Q: What surface does this antibody Fv cover?

A: A mostly helical patch of human calcium homeostasis endoplasmic reticulum protein (CHERP), where lysines and arginines lie among hydrophobic side chains. All structures and outcomes here come from computation, not measurement.

Q: The target sequence is: ETQLDMNEFDNLLQPIIDTCTKDAISAGKNWMFSNAKSPPHCELMAGHLRNRITADGAHFELRLHLIYLINDVLHHCQRKQARELLAALQKVVVPIYCTSFLAVEEDKQQKIARLLQLWEKNGYFDDSIIQQLQSPALGLG

The starting design is: VH: EVQLVQSGAEVKKPGESLRISCKGSGYTFTSYYIHWVRQAPGQGLEWMGAISPSGGTTGYNQKFKGRVTISADKSISTAYLQWSSLKASDTAMYYCARDFWESYEEYFDYWGQGTLVTVSS VL: AIQLTQSPSSLSASVGDRVTITCSATRQVNYLYWYLQKPGQSPQLLIYDASNRATGVPDRFSGSGSGTDFTLKISRVEAEDVGVYYCQQWIDYPLTFGQGTKVEIK

Structure prediction before any mutation:
Amino acid sequence: ETQLDMNEFDNLLQPIIDTCTKDAISAGKNWMFSNAKSPPHCELMAGHLRNRITADGAHFELRLHLIYLINDVLHHCQRKQARELLAALQKVVVPIYCTSFLAVEEDKQQKIARLLQLWEKNGYFDDSIIQQLQSPALGLG
Amino acid sequence: EVQLVQSGAEVKKPGESLRISCKGSGYTFTSYYIHWVRQAPGQGLEWMGAISPSGGTTGYNQKFKGRVTISADKSISTAYLQWSSLKASDTAMYYCARDFWESYEEYFDYWGQGTLVTVSS
Amino acid sequence: AIQLTQSPSSLSASVGDRVTITCSATRQVNYLYWYLQKPGQSPQLLIYDASNRATGVPDRFSGSGSGTDFTLKISRVEAEDVGVYYCQQWIDYPLTFGQGTKVEIK
Repeated sequence: ETQLDMNEFDNLLQPIIDTCTKDAISAGKNWMFSNAKSPPHCELMAGHLRNRITADGAHFELRLHLIYLINDVLHHCQRKQARELLAALQKVVVPIYCTSFLAVEEDKQQKIARLLQLWEKNGYFDDSIIQQLQSPALGLG
Repeated sequence: EVQLVQSGAEVKKPGESLRISCKGSGYTFTSYYIHWVRQAPGQGLEWMGAISPSGGTTGYNQKFKGRVTISADKSISTAYLQWSSLKASDTAMYYCARDFWESYEEYFDYWGQGTLVTVSS
Repeated sequence: AIQLTQSPSSLSASVGDRVTITCSATRQVNYLYWYLQKPGQSPQLLIYDASNRATGVPDRFSGSGSGTDFTLKISRVEAEDVGVYYCQQWIDYPLTFGQGTKVEIK
């Protein structure tokens, strides 16, 4: 039985989308860790982020800023060994990254690609996921 | 244009209190952490702590925890560094610095001009 | 806390010389920052993430290294490059700086 207050989640996401400060990111991350009670809870949160980021018409700043939230959560998952939340994010990162990368021109693509470099160095994802992220058109296929 | 303007030099005696200031302009003050860095005469740079001006959250170098208080007044875009009881060893130049942050990129992009604090009897 | 040790502590160079400054960490830091404090001025960022020049920094400045060992190079030093150079880590709190390298131009 999985219960999450998605209105509360969206209320925390909006400041991240609008201004993307360290405080806004921290508040969103802390909420996600507080609600990471089971694998289904983690999958609901990760799926919600995927849906927001990959939605048709989502503007670049929304996509980038929510990916920045994911990046911060990945870092803390690794440090805290939060396996279930990490696994949930691993399931959605390919559509999230590839949709966002393919939606923009080269200068904005470089911003997103720098995150991939960090993710490789930090070992958040296995080789199969990394290969899909490195070939965005194939990753969506 | 982004500026961090600090209060003027101070000459104090041991045991006195002091509050120095760092006023930010040319940007949205609450969007960036402010850090304090000290430099004793002839010495290197030493990180003291930081504050989030929007929420008031602080972090301190353990060496200075309990010795100083970092605060901010967002209505006037100003951060503060305060001692309740100065020691001669607090004699130093004190800088504030703005914490540029964009996920994986973080550095001090703007610095105040410094406030010289001299504590002597 | 992570200690950063710079070498040399000071040097004197002629205009046009190549200058090399090293920074060693007591623990793996992955990325490192370099600042220049010119005489009477606040520090200013030169290099972030070990090798990326900050905006407006001339290409004669370059950074390299990873793990625990990092290098800042000035390919052809100019008179305006005088000051104290600091490395700095942002992997773990407390944030720490190297002890500084004073560069004089003779």

Where do they meet?

A: Numbering runs sequentially along each chain, and residues without a VH or VL label are CHERP's. In CDR-H3, VH Trp101 rests against Cys20, Thr21, Lys22 and Ile25, and VH Tyr104 against Arg114, Leu115 and Leu118. Acidic neighbours pair with Lys22, Lys111 and Arg114, while the other VH loops hydrogen-bond to Asp23.

Q: What does VL p.Gln28Met/p.Asn30Gln/p.Asp92Phe do?

A: Computed binding falls sharply. None of these CDR-L1 and CDR-L3 positions holds a lasting contact beforehand, and the variant cannot be placed reliably, so contacts don't explain the loss.

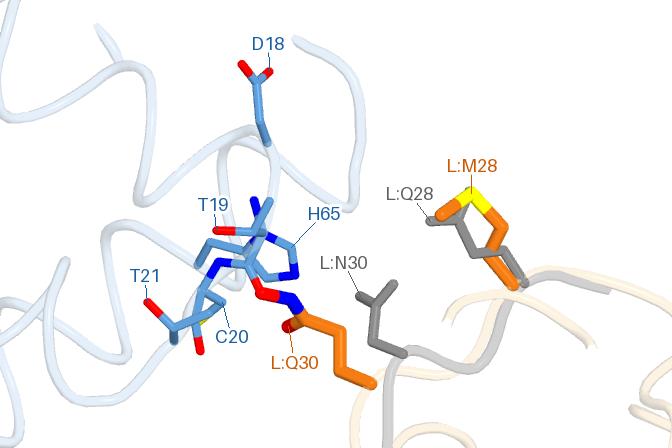
VL p.Gln28Met/p.Asn30Gln near target Asp18 to Thr21 and His65, with the old binder overlaid on the new pose, old side chains gray, new ones orange and target residues blue. These views use one predicted model apiece and draw its polar contacts as dashes; the text counts only contacts that most of the models share.

Q: And VL p.Tyr31Asp?

A: Predicted binding is about level. This CDR-L1 position gives up its hydrogen bond and packing with Lys121, but VL Asp49 gains a salt bridge there, perhaps compensating. The starting design stays.

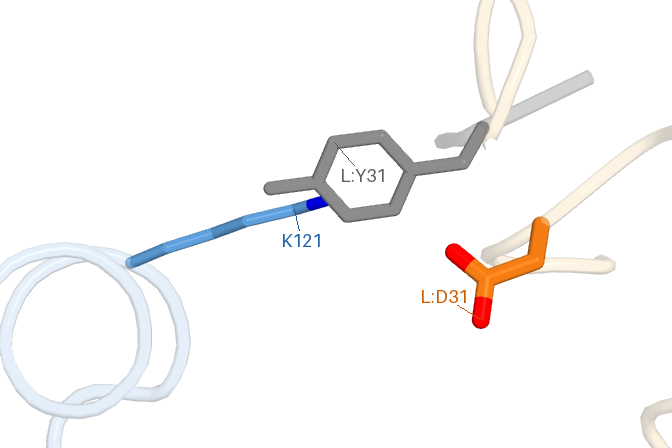
VL p.Tyr31Asp beside target Lys121.

Q: What about VH p.Glu102Asp with VL p.Gln28Met/p.Asn30Gln?

A: It underperforms badly in silico. VH Glu102 contacts Tyr68 and pairs with Lys111. A shorter acid might not reach them, but the new pose is uncertain and the VL substitutions could be responsible.

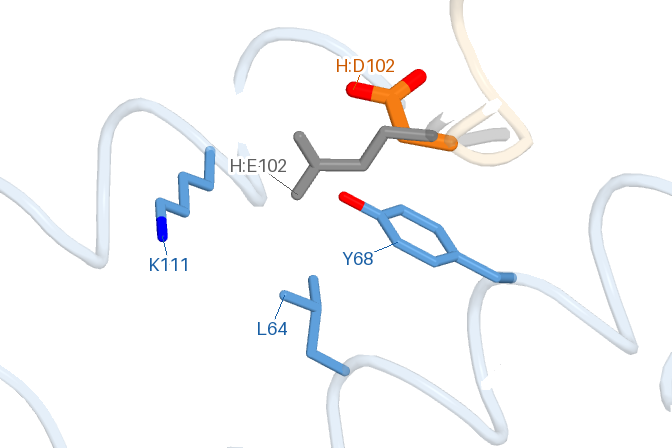
VH p.Glu102Asp with target Leu64, Tyr68 and Lys111.

Q: VH p.Tyr104His with VL p.Tyr93Ile?

A: This is predicted to bind far worse, with no dependable pose. Histidine may cover Leu115 and Leu118 less well than tyrosine. VL Tyr93, in CDR-L3, only grazes Lys22, though its share cannot be separated.

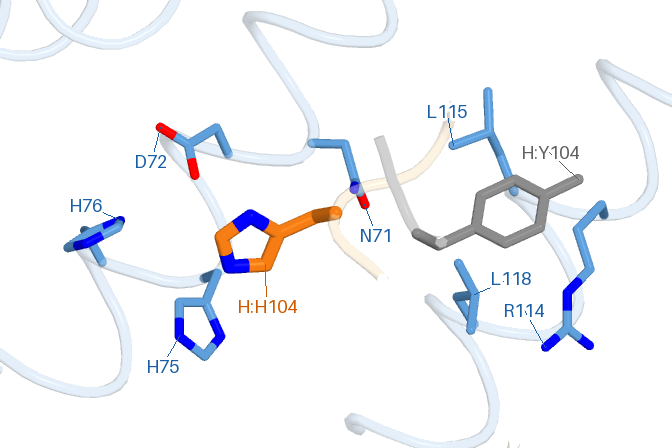
VH p.Tyr104His with target Asn71, His75, Arg114, Leu115 and Leu118.

Q: VH p.Glu102Met with VL p.Gln28Met/p.Asn30Gln?

A: Computed binding drops steeply, and the pose is unresolved. Methionine cannot form the Lys111 salt bridge, but every design with this VL pair fares similarly, so the pair is also suspect.

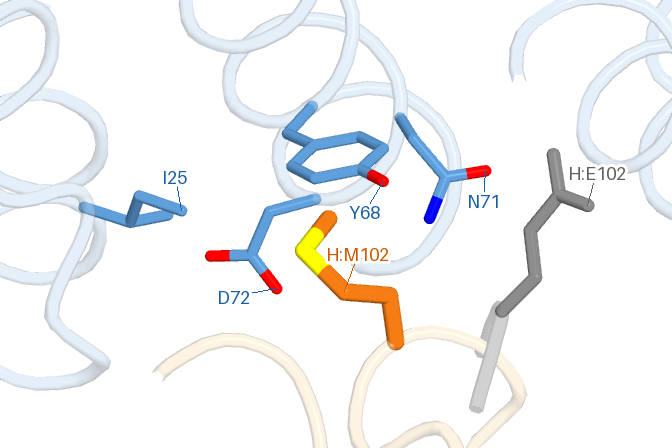
VH p.Glu102Met near target Ile25, Tyr68, Asn71 and Asp72, with the old binder overlaid on the new pose.

Q: How does VH p.Ser103Gly with VL p.Ile91Asp fare?

A: It is predicted to bind far better and becomes the best design so far. Glycine largely surrenders serine's contacts with Tyr68 and Asn71, while VH Tyr104 gains packing against Tyr68 and a hydrogen bond to the Lys111 backbone. Added flexibility may let CDR-H3 settle.

In CDR-L3, VL Asp91 replaces an unengaged isoleucine and just brushes Arg79, which now pairs with VL Asp92. VL Tyr31 loses its packing against Lys121. Neither substitution can take the credit alone.

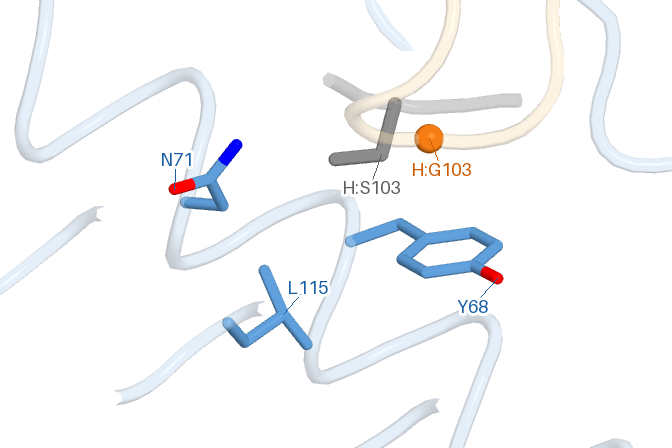
VH p.Ser103Gly with target Tyr68, Asn71 and Leu115.

Q: On that background, what does VH p.Glu105Gln do?

A: Computed binding goes down, so glutamate stays. Neither residue holds a steady contact here. VL gains contacts, but VH Glu102 loses its Lys111 salt bridge and Tyr68 packing. Removing negative charge may be costly against so basic a surface.

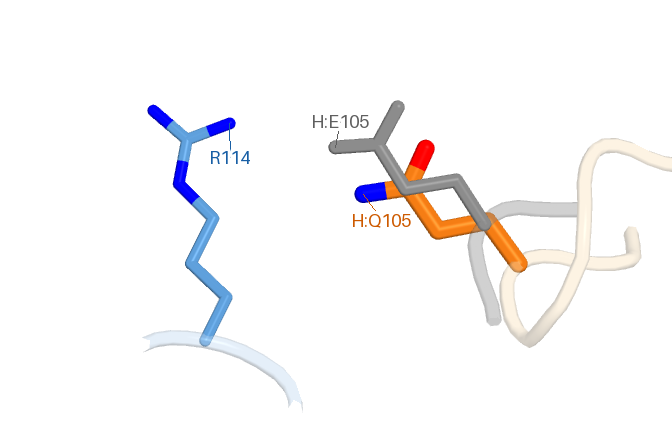
VH p.Glu105Gln near target Arg114.

Q: And VL p.Arg27Glu?

A: It outperforms the best design so far in silico and is carried forward. The CDR-L1 arginine has no stable partner, whereas glutamate forms a salt bridge with Arg79, plausibly turning repulsion into attraction. VL Asn30 also engages His75, although VH Ser54 lets go of Asp23.

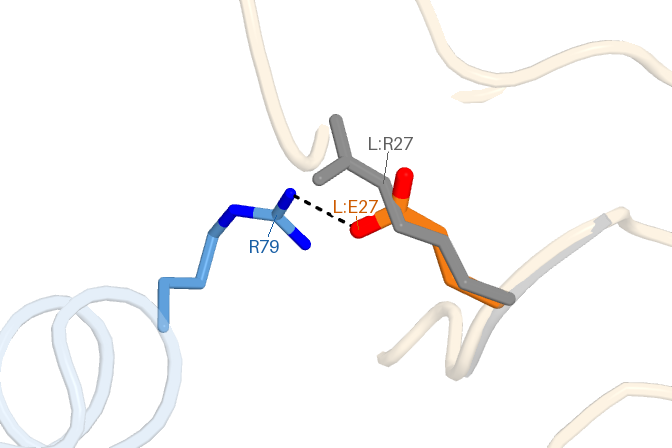
VL p.Arg27Glu beside target Arg79, with the old binder overlaid on the new pose.

Q: What happens with VH p.Ser52Trp?

A: Computed binding hardly moves, and serine stays. This CDR-H2 position loses its hydrogen bond to Asp23, which tryptophan only skims. VH Glu102 regains packing against Tyr68, possibly offsetting that.

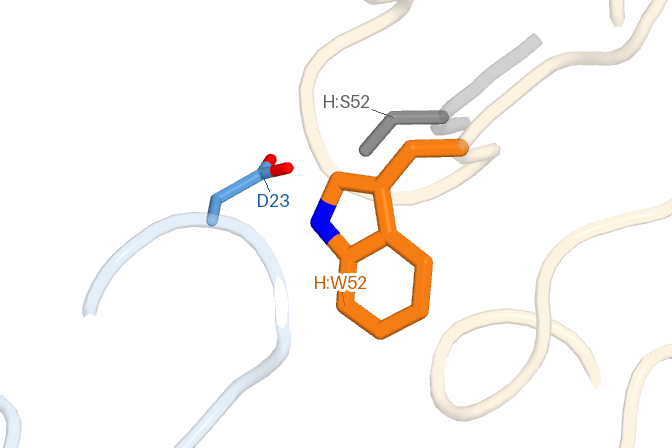
VH p.Ser52Trp beside target Asp23.

Q: VL p.Trp90Tyr?

A: That design is predicted to bind worse and is set aside. In CDR-L3, tyrosine hydrogen-bonds to Lys22, which tryptophan scarcely reaches. Despite further gains elsewhere, VH Glu105 loses its Arg114 salt bridge, and VH Tyr104 and VH Glu106 lose some packing. The larger ring may help support CDR-H3.

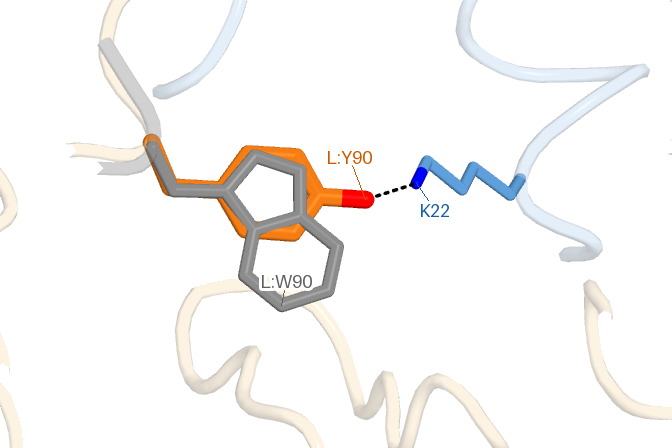
VL p.Trp90Tyr beside target Lys22.

Q: How about VH p.Trp101Tyr?

A: It performs about the same in silico, so tryptophan remains. The smaller ring keeps Thr21 and Lys22 but not Cys20 or Ile25. Contacts with Lys111 also go, while new hydrogen bonds from VH Tyr104 to Arg114 and VL Tyr93 to Lys22 may compensate.

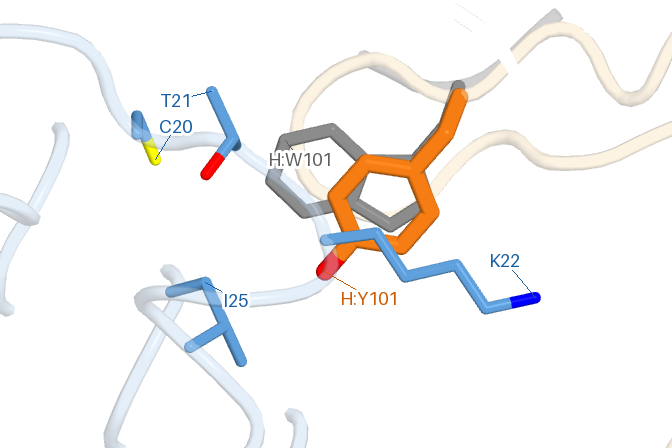
VH p.Trp101Tyr with target Cys20, Thr21, Lys22 and Ile25.

Q: And VH p.Ser52Asn?

A: Computed binding goes up slightly, making this the best design so far. Asparagine hydrogen-bonds to Asp23 just as serine does. VH Glu102 gains packing against Tyr68 and VH Glu106 loses it against Lys22, but both shifts also accompany tryptophan here, so they don't explain the small advantage.

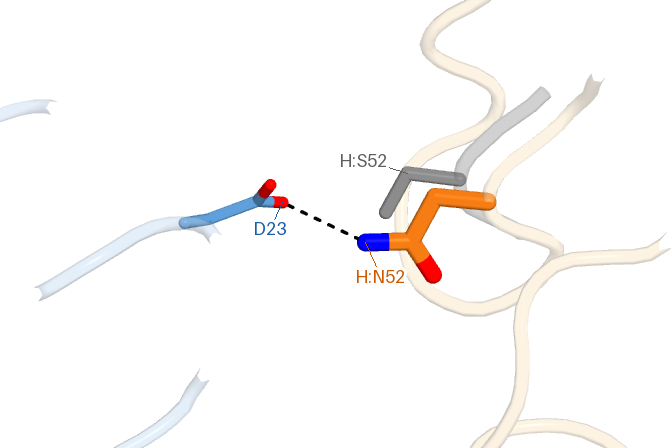
VH p.Ser52Asn beside target Asp23.

Q: What does VL p.Asn52Glu do?

A: Predicted binding is essentially unchanged, and the substitution is not kept. Both side chains only graze Arg114 from CDR-L2, so the added acid gains no salt bridge. Some VH packing is lost too.

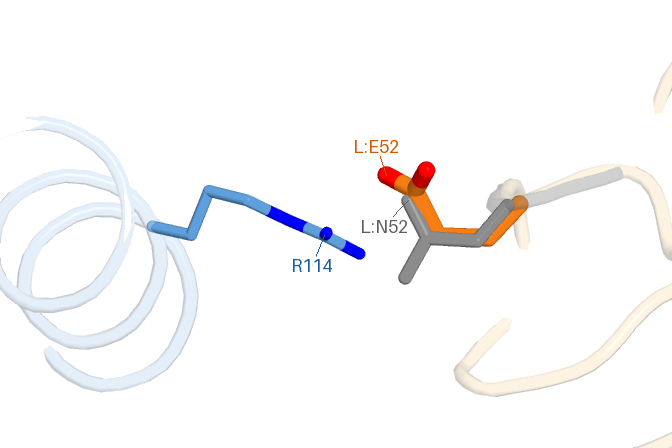
VL p.Asn52Glu near target Arg114.

Q: VH p.Trp101Gln/p.Tyr104Phe?

A: The pair underperforms in silico. Glutamine retains only Lys22 from tryptophan's patch. Phenylalanine keeps most of tyrosine's packing but loses Lys111, having no hydroxyl for the backbone hydrogen bond. VH Glu102 also disengages from Tyr68 and Lys111. Either substitution, or both, could be responsible.

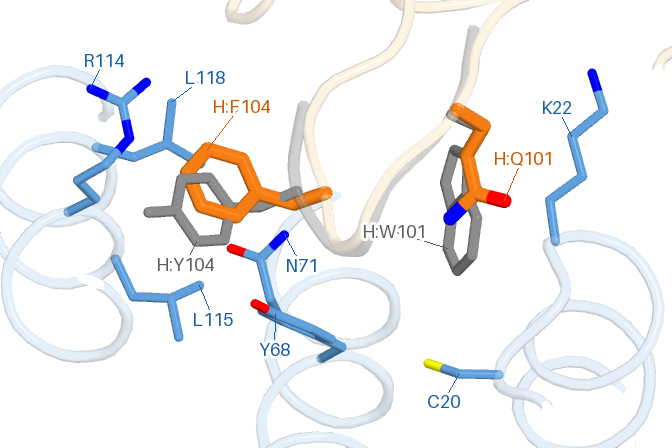
VH p.Trp101Gln/p.Tyr104Phe with target Cys20, Lys22, Tyr68, Arg114, Leu115 and Leu118.

Q: Which design ranks highest overall?

A: The one combining VH p.Ser52Asn/p.Ser103Gly with VL p.Arg27Glu/p.Ile91Asp. It is predicted to bind far better than the start, with a confidently modelled interface.

Its sequence is: VH: EVQLVQSGAEVKKPGESLRISCKGSGYTFTSYYIHWVRQAPGQGLEWMGAINPSGGTTGYNQKFKGRVTISADKSISTAYLQWSSLKASDTAMYYCARDFWEGYEEYFDYWGQGTLVTVSS VL: AIQLTQSPSSLSASVGDRVTITCSATEQVNYLYWYLQKPGQSPQLLIYDASNRATGVPDRFSGSGSGTDFTLKISRVEAEDVGVYYCQQWDDYPLTFGQGTKVEIK

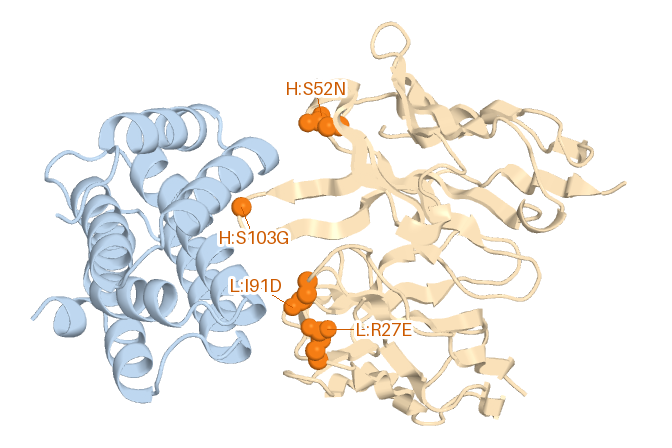
The whole final complex, with CHERP pale blue, the antibody pale orange and side chains that differ from the start as orange spheres.

Q: What does this target want from a binder?

A: The predictions favor an aromatic CDR-H3 core surrounded by acids. VH Trp101 covers the patch around Lys22, where tyrosine does about as well, and VH Tyr104 lies against Tyr68, Leu115 and Leu118. VH Asp99 and VH Glu106 pair with Lys22, VH Glu102 with Lys111, and VH Glu105 with Arg114, while VL Glu27 and VL Asp92 meet Arg79.

They also favor VH Gly103 together with VL Asp91. Polar side chains complete the site, with VH Tyr33 and VH Asn52 bonding to Asp23, and VL Gln28 and VL Asn30 around Gln78.

The predictions argue against arginine at VL 27, neutralizing VH Glu105, shrinking VL Trp90 to tyrosine, and the combinations that replace VH Tyr104, VH Glu102 or the VL Gln28 and Asn30 pair. Extra acid does not help everywhere, and appears most useful near Arg79.